The binder covered a largely hydrophobic surface of a bacterial SET domain-containing protein, running from a phenylalanine-rich patch of helix and loop to the nonpolar side chains of nearby strands, with charged residues along its edges.

Target sequence: MLVVKTKIKEINGKGIGLIADQEIKKGQPTWVFNSVIDIKVNKKDIPKFAKEFFETYAVDIGKDYVYLNIDNARFKNHSNNPNTKSLGLYKDNIATRDIHVGEEITIDYNEIDVNGVDFNTEN

Starting sequence of the 66-residue minibinder: MKIEDFTPRQRLLFLVIVALIKEAKALPKEAAAKAEELADKFEEALIEELGEDGEEYKKYFSKLRQ

A model of the two together, with the target as the first chain:
Amino acid sequence: MLVVKTKIKEINGKGIGLIADQEIKKGQPTWVFNSVIDIKVNKKDIPKFAKEFFETYAVDIGKDYVYLNIDNARFKNHSNNPNTKSLGLYKDNIATRDIHVGEEITIDYNEIDVNGVDFNTEN
Amino acid sequence: MKIEDFTPRQRLLFLVIVALIKEAKALPKEAAAKAEELADKFEEALIEELGEDGEEYKKYFSKLRQ
């Protein structure tokens, strides 16, 4: 769950991105795990008409499940020079520097994998 | 019927409908139309599953779009 004020907008060449709508200080939590809206979805529960939506926004976590951020956290884009990082599996994302209003909020998708985000160990 | 009584599938459908309606409000007209179309499909699926209990949620989603 996002815990800072944000907006979404179309970003040229990137699709929809996540934009800061408040000042964010280095080290401030930007995202906190919430089991109600950061959900493990059984593939059997996905309607056929929604296949593309889940392929776009959900992470395949193996076997019969995908993982979906219901809120606008699903729009967070990759950067090789991100302004947030994950502290680990189901742990906070924090700002790695000050983020000003109007800046895109980004994360290194490869760092998420390296930081041991393991969607398969909870089962 | 309350949200706490939803099956996992009904809960998924409900949460995605709410998310798509909010997304549509935040986007330009062309991008918003895609989110609205998808929200309508998810809503149709949920309302069909809820039967008579679906009417209260049709009203809720209509109000949320305003």
């Amino acid at each position: 769950m996002l815990v800072v004020k944000t907006k979404i907008k179309e970003i040229n060449g990137k699709g929809i991105g996540l934009i800061a709508d408040q000042e964010i200080k280095k080290g401030q939590p930007t995202w906190v795990f919430n089991s109600v809206i950061d959900i493990k979805v059984n593939k059997k529960d996905i309607p056929k008409f929604a296949k593309e939506f889940f392929e776009t926004y959900a992470v395949d976590i193996g076997k019969d499940y995908v993982y979906l951020n219901i809120d606008n956290a699903r729009f967070k884009n990759h950067s090789n020079n991100p302004n947030t990082k994950s502290l680990g599996l189901y742990k906070d994302n924090i700002a790695t520097r000050d983020i000003h209003v109007g800046e895109e909020i980004t994360i290194d998708y490869n760092e998420i994998d390296v930081n041991g985000v393991d969607f398969n160990t909870e089962n | 019927m309350k949200i706490e009584d939803f099956t996992p599938r009904q809960r998924l459908l409900f949460l995605v409908i709410v998310a798509l309606i909010k997304e549509a409000k935040a986007l330009p007209k062309e991008a918003a139309a895609k989110a609205e179309e998808l929200a309508d499909k998810f809503e149709e699926a949920l309302i069909e599953e809820l039967g008579e209990d679906g009417e209260e949620y049709k009203k809720y989603f209509s109000k949320l779009r305003q």

The binder's first helix stretched from target D45, past F53 and I70, to I8 and I16, while its second helix lay against target F49 and its neighbours. All structures and binding changes were a model's predictions for each variant, and none was measured. Each trial modified the current lead, initially the starting design.

In trial 1, E23L with D53N was predicted to bind far worse. Binder E23, in the first helix, had formed a salt bridge with target R74 and touched F75, whereas binder D53, in the third helix, had no lasting contact. The variant could not be placed reliably. Leucine cannot keep the salt bridge, a plausible cause, although the replacements were not separated.

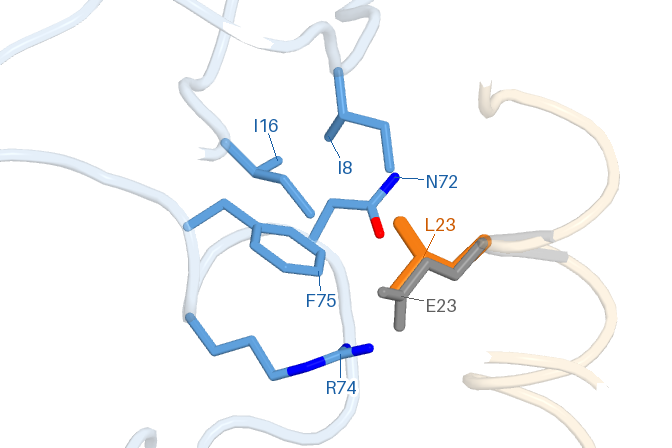
E23L overlaid on the earlier pose, with the old side chain gray, the new one orange and target residues, including R74 and F75, blue. In every panel, a dashed line is a polar contact in that particular model; the text goes by what most predictions agree on, which may be fewer bonds.

Trial 2 combined R9D and L13V and was computed to be strongly unfavorable. Early in the first helix, binder R9 had hydrogen-bonded to the backbone of target D45, and binder L13 had rested on target P47. No dependable pose emerged, but aspartate may have been repelled by D45, and valine may have fallen short of the proline.

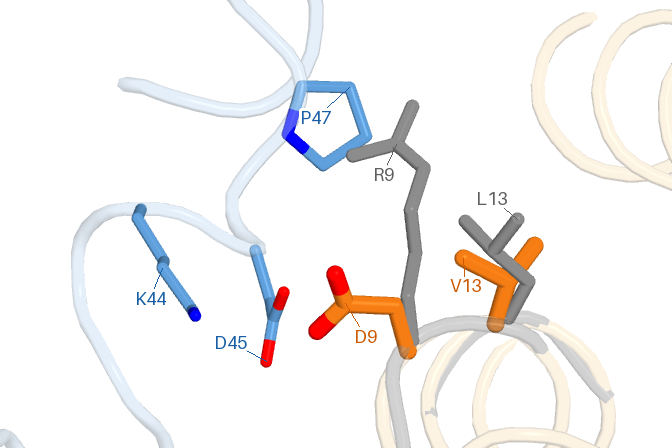
R9D and L13V overlaid on the earlier pose, beside target K44, D45 and P47.

V16S and K41W, in trial 3, were predicted to be very harmful. Binder V16 had contacted target F53, and binder K41, in the second helix, had lain along target F49. Serine would put a hydroxyl against a nonpolar ring, and tryptophan might crowd F49, though the variant's position was too uncertain to tell.

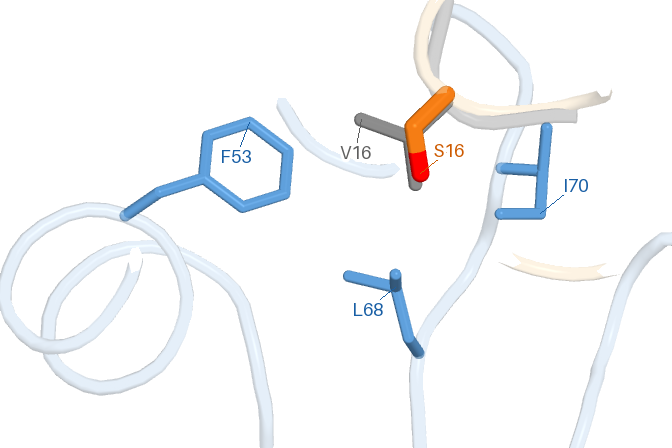
V16S overlaid on the earlier pose, with target F53, L68 and I70.

Trial 4 introduced L38Y and K41R, and predicted binding fell sharply. Both second-helix residues had touched target F49, with binder L38 also reaching target F53. The new arrangement was uncertain. Arginine preserved the charge, so the bulkier, more polar tyrosine seemed the likelier difficulty, but neither was tested alone.

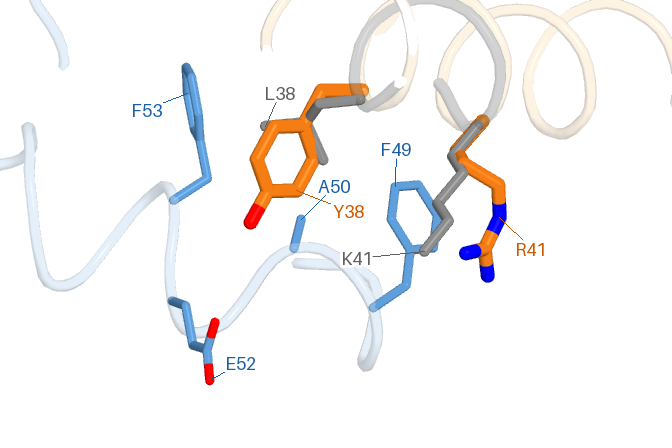
L38Y and K41R with target F49, A50, E52 and F53.

For trial 5, L12A with F42Y was computed to be highly unfavorable. Binder L12 had nestled among target V41, D45 and F54, and binder F42 against target F49, A50 and F54. Alanine could leave a cavity and tyrosine could bury an unpaired hydroxyl, but there was no trustworthy pose to support either explanation.

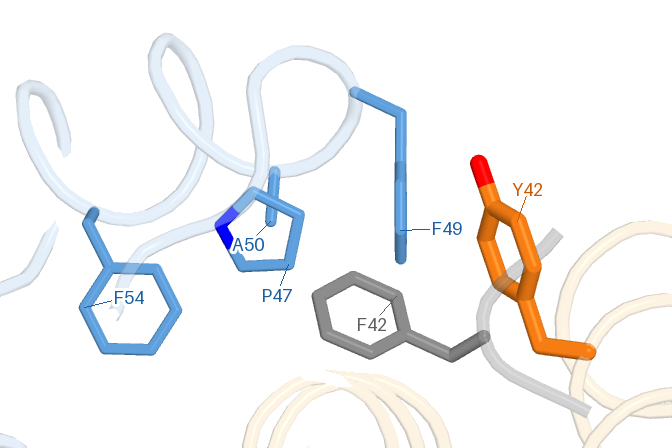
F42Y with target P47, F49, A50 and F54.

The L38F and F42W variant of trial 6 was predicted to bind much worse. Both replacements enlarged second-helix side chains that had fitted around target F49, and the binder no longer had a well-defined placement. Since both remained hydrophobic, the result suggested that shape also mattered at this patch.

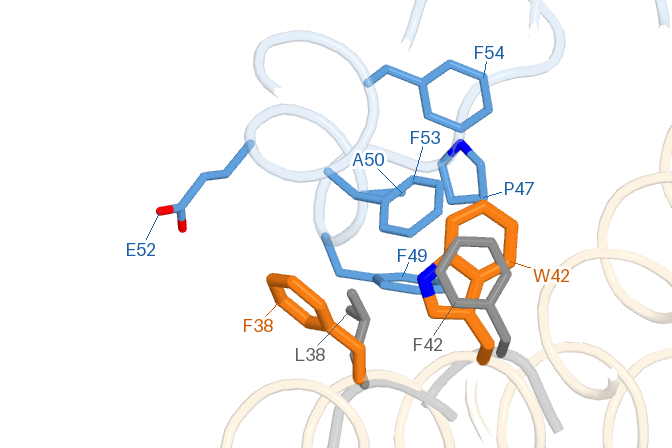
F42W and L38F near target P47, F49, F53 and F54.

Trial 7 paired A19W with A26V and was predicted to be severely harmful. These first-helix alanines had sat against target I70 and I8, respectively. Small side chains let a helix approach closely, so added bulk may have held it away, although the resulting geometry was unresolved.

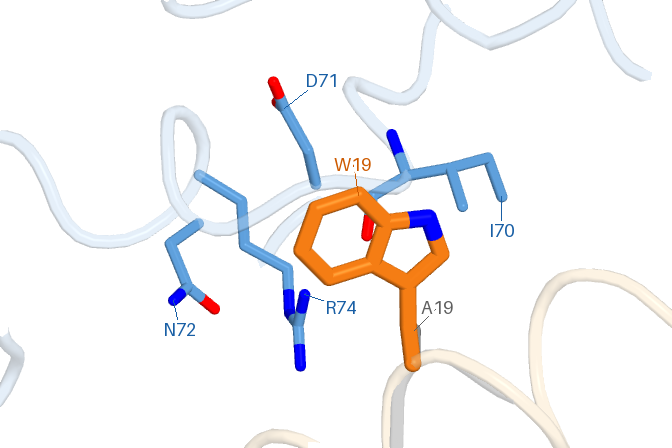
A19W overlaid on the earlier pose, near target I70, D71, N72 and R74.

In trial 8, L13V and A26V gave far worse predicted binding, leaving the starting design as the current lead. The original residues had touched target P47 and I8, respectively, and the variant could not be positioned with confidence. Valine branches close to the backbone and suits helices less than leucine or alanine, so both fit and helix stability may have suffered.

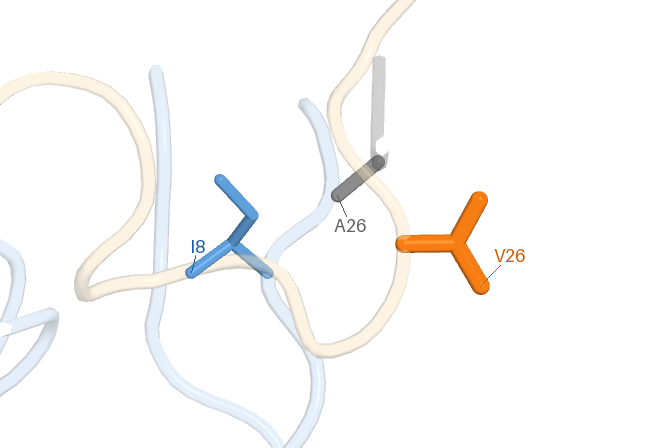
A26V overlaid on the earlier pose, beside target I8.

In trial 9, A32G and K63E gave better predicted binding, and both were carried forward. Neither position, in the second and third helices respectively, held a steady target contact before or after. Elsewhere, binder L20 gained contact with target F53, and binder L27 with target K9. The helices may have settled differently, but the contacts did not explain how, or which replacement mattered.

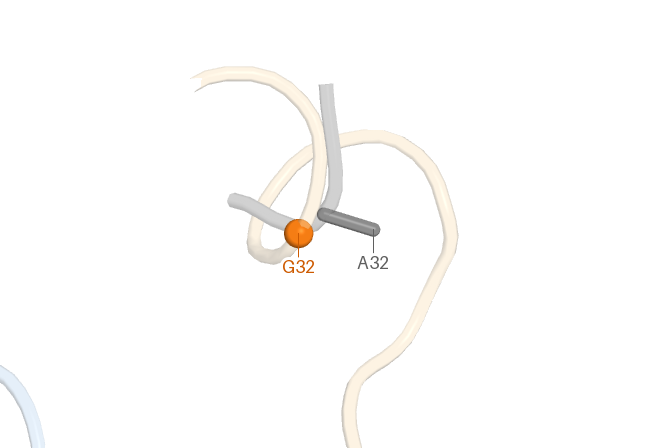
A32G, with no target residue close enough to be drawn.

Trial 10, E23D with A26L, was computed to be far less favorable than the current lead. Binder D23 kept the salt bridge to target R74 and the contact with F75, but lacked the contact that glutamate by now made with target I8. Binder L26 still touched I8, yet the pose shifted and binder L27 left target K9. A shorter acid, a bulkier neighbour or both may have displaced the helix.

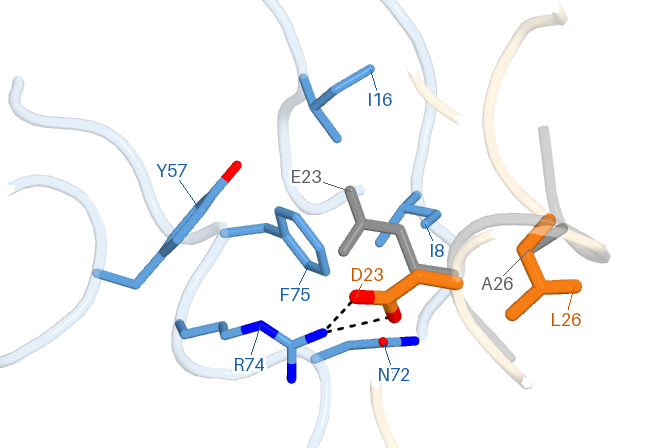
E23D and A26L near target I8, I16, R74 and F75.

L20M and F42D were predicted to be very harmful in trial 11. In the current lead, binder L20 met target F53, and binder F42 met target F49 and A50. The variant had no reliable placement. Exchanging an aromatic ring for a carboxylate in nonpolar surroundings was probably costly, though methionine's share remained unknown.

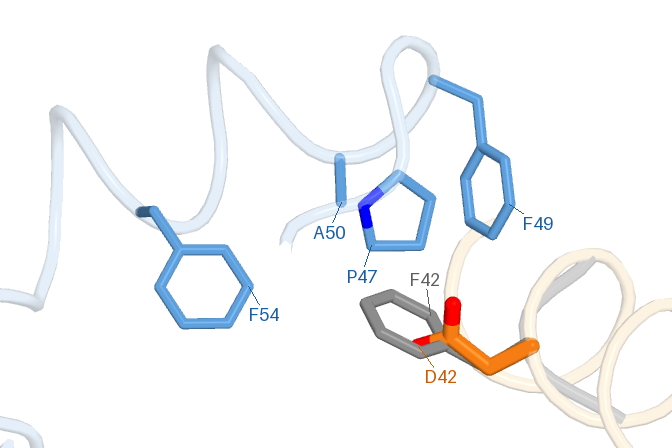
F42D overlaid on the earlier pose, with target P47, F49, A50 and F54.

Trial 12, P28G with A31S, was computed to be favorable, and both replacements joined the current lead. They lay in the loop after the first helix, where binder G28, like the proline, made no persistent target contact. Binder A31 had simply touched target E10, whereas serine hydrogen-bonded to it. Binder L15 also gained contact with target I39, and binder A19 regained target I70. A hydroxyl suits an acidic partner, and glycine may have relaxed the loop, but their contributions were not separated.

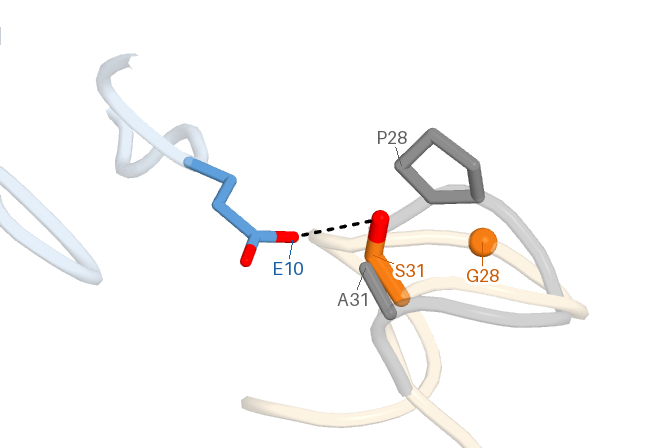
A31S and P28G with target E10.

With R9Y and E30K, trial 13 was predicted to bind worse. Binder Y9 still lay against target D45 but lost arginine's hydrogen bond to its backbone, while binder loop position 30 had no steady contact in either form. Binder L12 and L13 also parted from target D45 and P47, respectively, suggesting that arginine had helped secure this end of the helix.

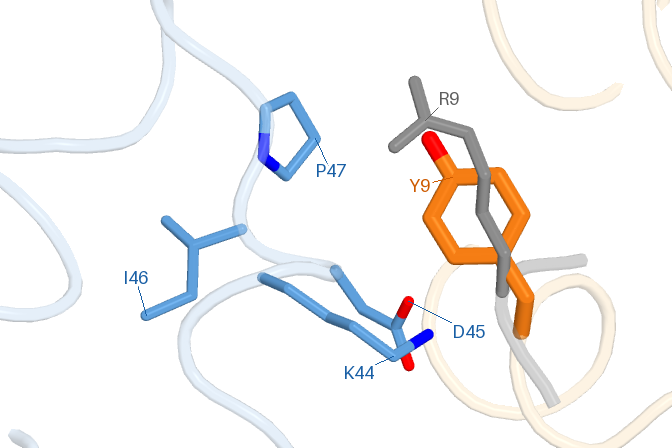
R9Y with target K44, D45, I46 and P47.

Trial 14 made the replacements R9F and A45Y, which were computed to be strongly unfavorable. Binder F9 touched target D45 and P47 without the hydrogen bond, and binder Y45 reached target P47 as well as F49. Binder L12 exchanged target D45 for I39, and binder F42 gained target F53, but binder L13 and L15 lost target P47 and I39. The new rings may have displaced better-fitting contacts.

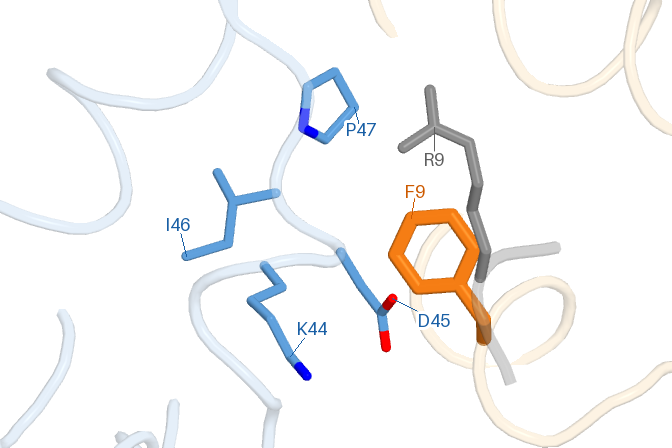
R9F with target K44, D45, I46 and P47.

Much worse binding was predicted for P8S with L27A in trial 15. Binder position 8 only grazed target D45 with either side chain. Binder L27, at the end of the first helix, had covered target I8, K9 and I16, whereas alanine scarcely reached I16. Binder E23 also lost target I8. Removing this hydrophobic cover from the strands was the likelier cause.

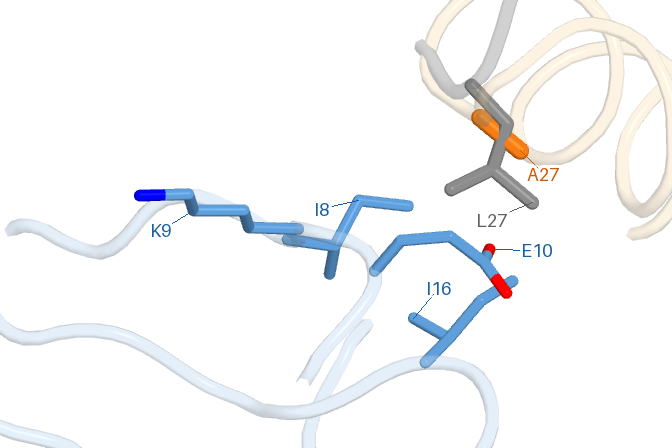
L27A with target I8, K9, E10 and I16.

In trial 16, E23L with A45M was predicted to be highly harmful. Binder E23 had engaged target I8, R74 and F75, and binder A45 had abutted target F49. As in trial 1, the pose was uncertain. The same result with a different accompanying replacement strengthened the case for glutamate, though methionine might also have crowded F49.

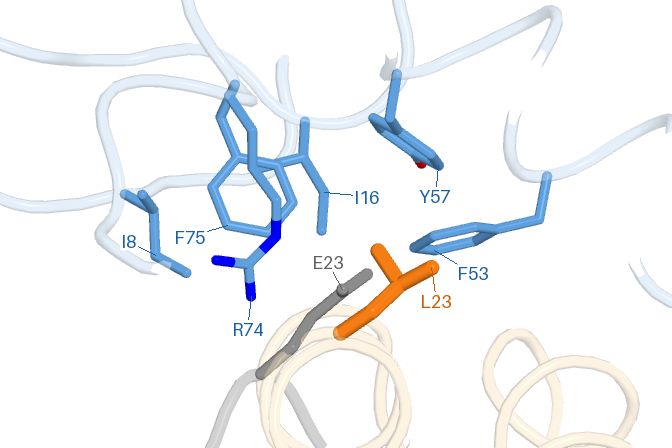
E23L near target I8, Y57, R74 and F75.

Trial 17 combined V16M with E23W and was predicted to bind far worse. Binder M16 reached target F54 and L68 in addition to F53. Binder W23 touched target F53, I70, D71 and F75 and hydrogen-bonded to N72, but gave up I8 and the R74 salt bridge. Binder L12, L15 and L27 lost target F54, I39 and K9, respectively. The new contacts apparently could not repay the lost charge pair and disturbed packing.

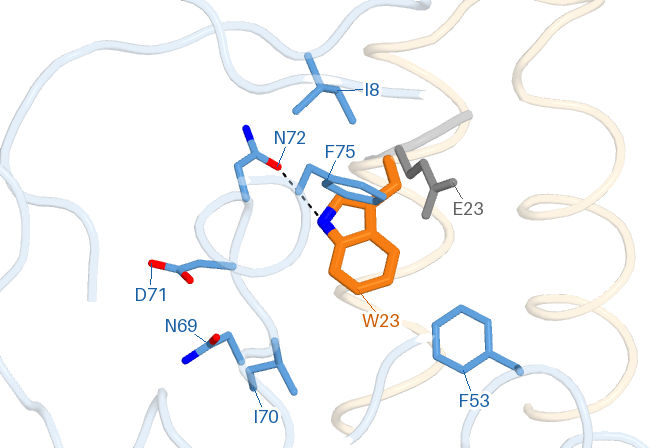
E23W near target F53, I70, D71, N72 and F75.

L12V and F42A, in trial 18, were computed to be very unfavorable. Binder V12 kept target V41 and F54 but lost D45, and binder A42 kept target F49 but lost P47 and A50. Binder V16 gained target F54, and the backbone of binder A19 hydrogen-bonded to target R74. However, binder R9 lost its hydrogen bond, and binder E23 and L27 left target I8 and K9. The smaller side chains may have unsettled the whole interface.

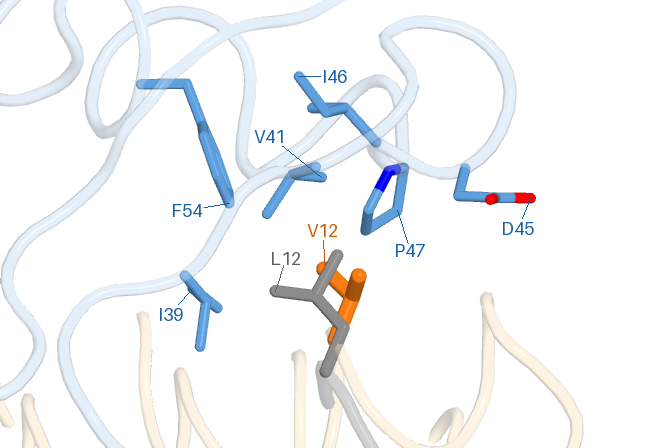
L12V near target I39, V41, D45 and F54.

The best design came from trial 12. It carried P28G, A31S, A32G and K63E and was predicted, with a confidently modelled interface, to bind far better than the start.

Final sequence: MKIEDFTPRQRLLFLVIVALIKEAKALGKESGAKAEELADKFEEALIEELGEDGEEYKKYFSELRQ

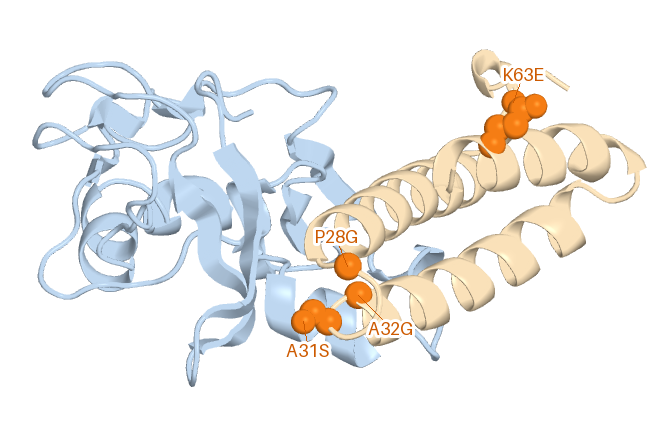
The final complex, with the target pale blue, the binder pale orange and the side chains that differ from the start as orange spheres.

Because replacements came in pairs, preferences at single positions remained inferences. The predictions favored a binder whose first helix offered closely fitted aliphatic side chains: L12, L13, L15, V16 and L20 over the target's nonpolar surface, small A19 and A26 against target I70 and I8, and a full-sized L27 on the strands. On the second helix, they favored nonpolar L38, aromatic F42 and small A45, with K41 alongside, around target F49. Polar anchors completed the interface: binder R9 to the backbone of target D45, binder E23 to target R74, and binder S31, with glycines nearby, to target E10. The predictions disfavored removing the arginine or glutamate anchor, shortening the interface leucines, enlarging the closely packed alanines, and changing the size or polarity of the residues facing the target's phenylalanines.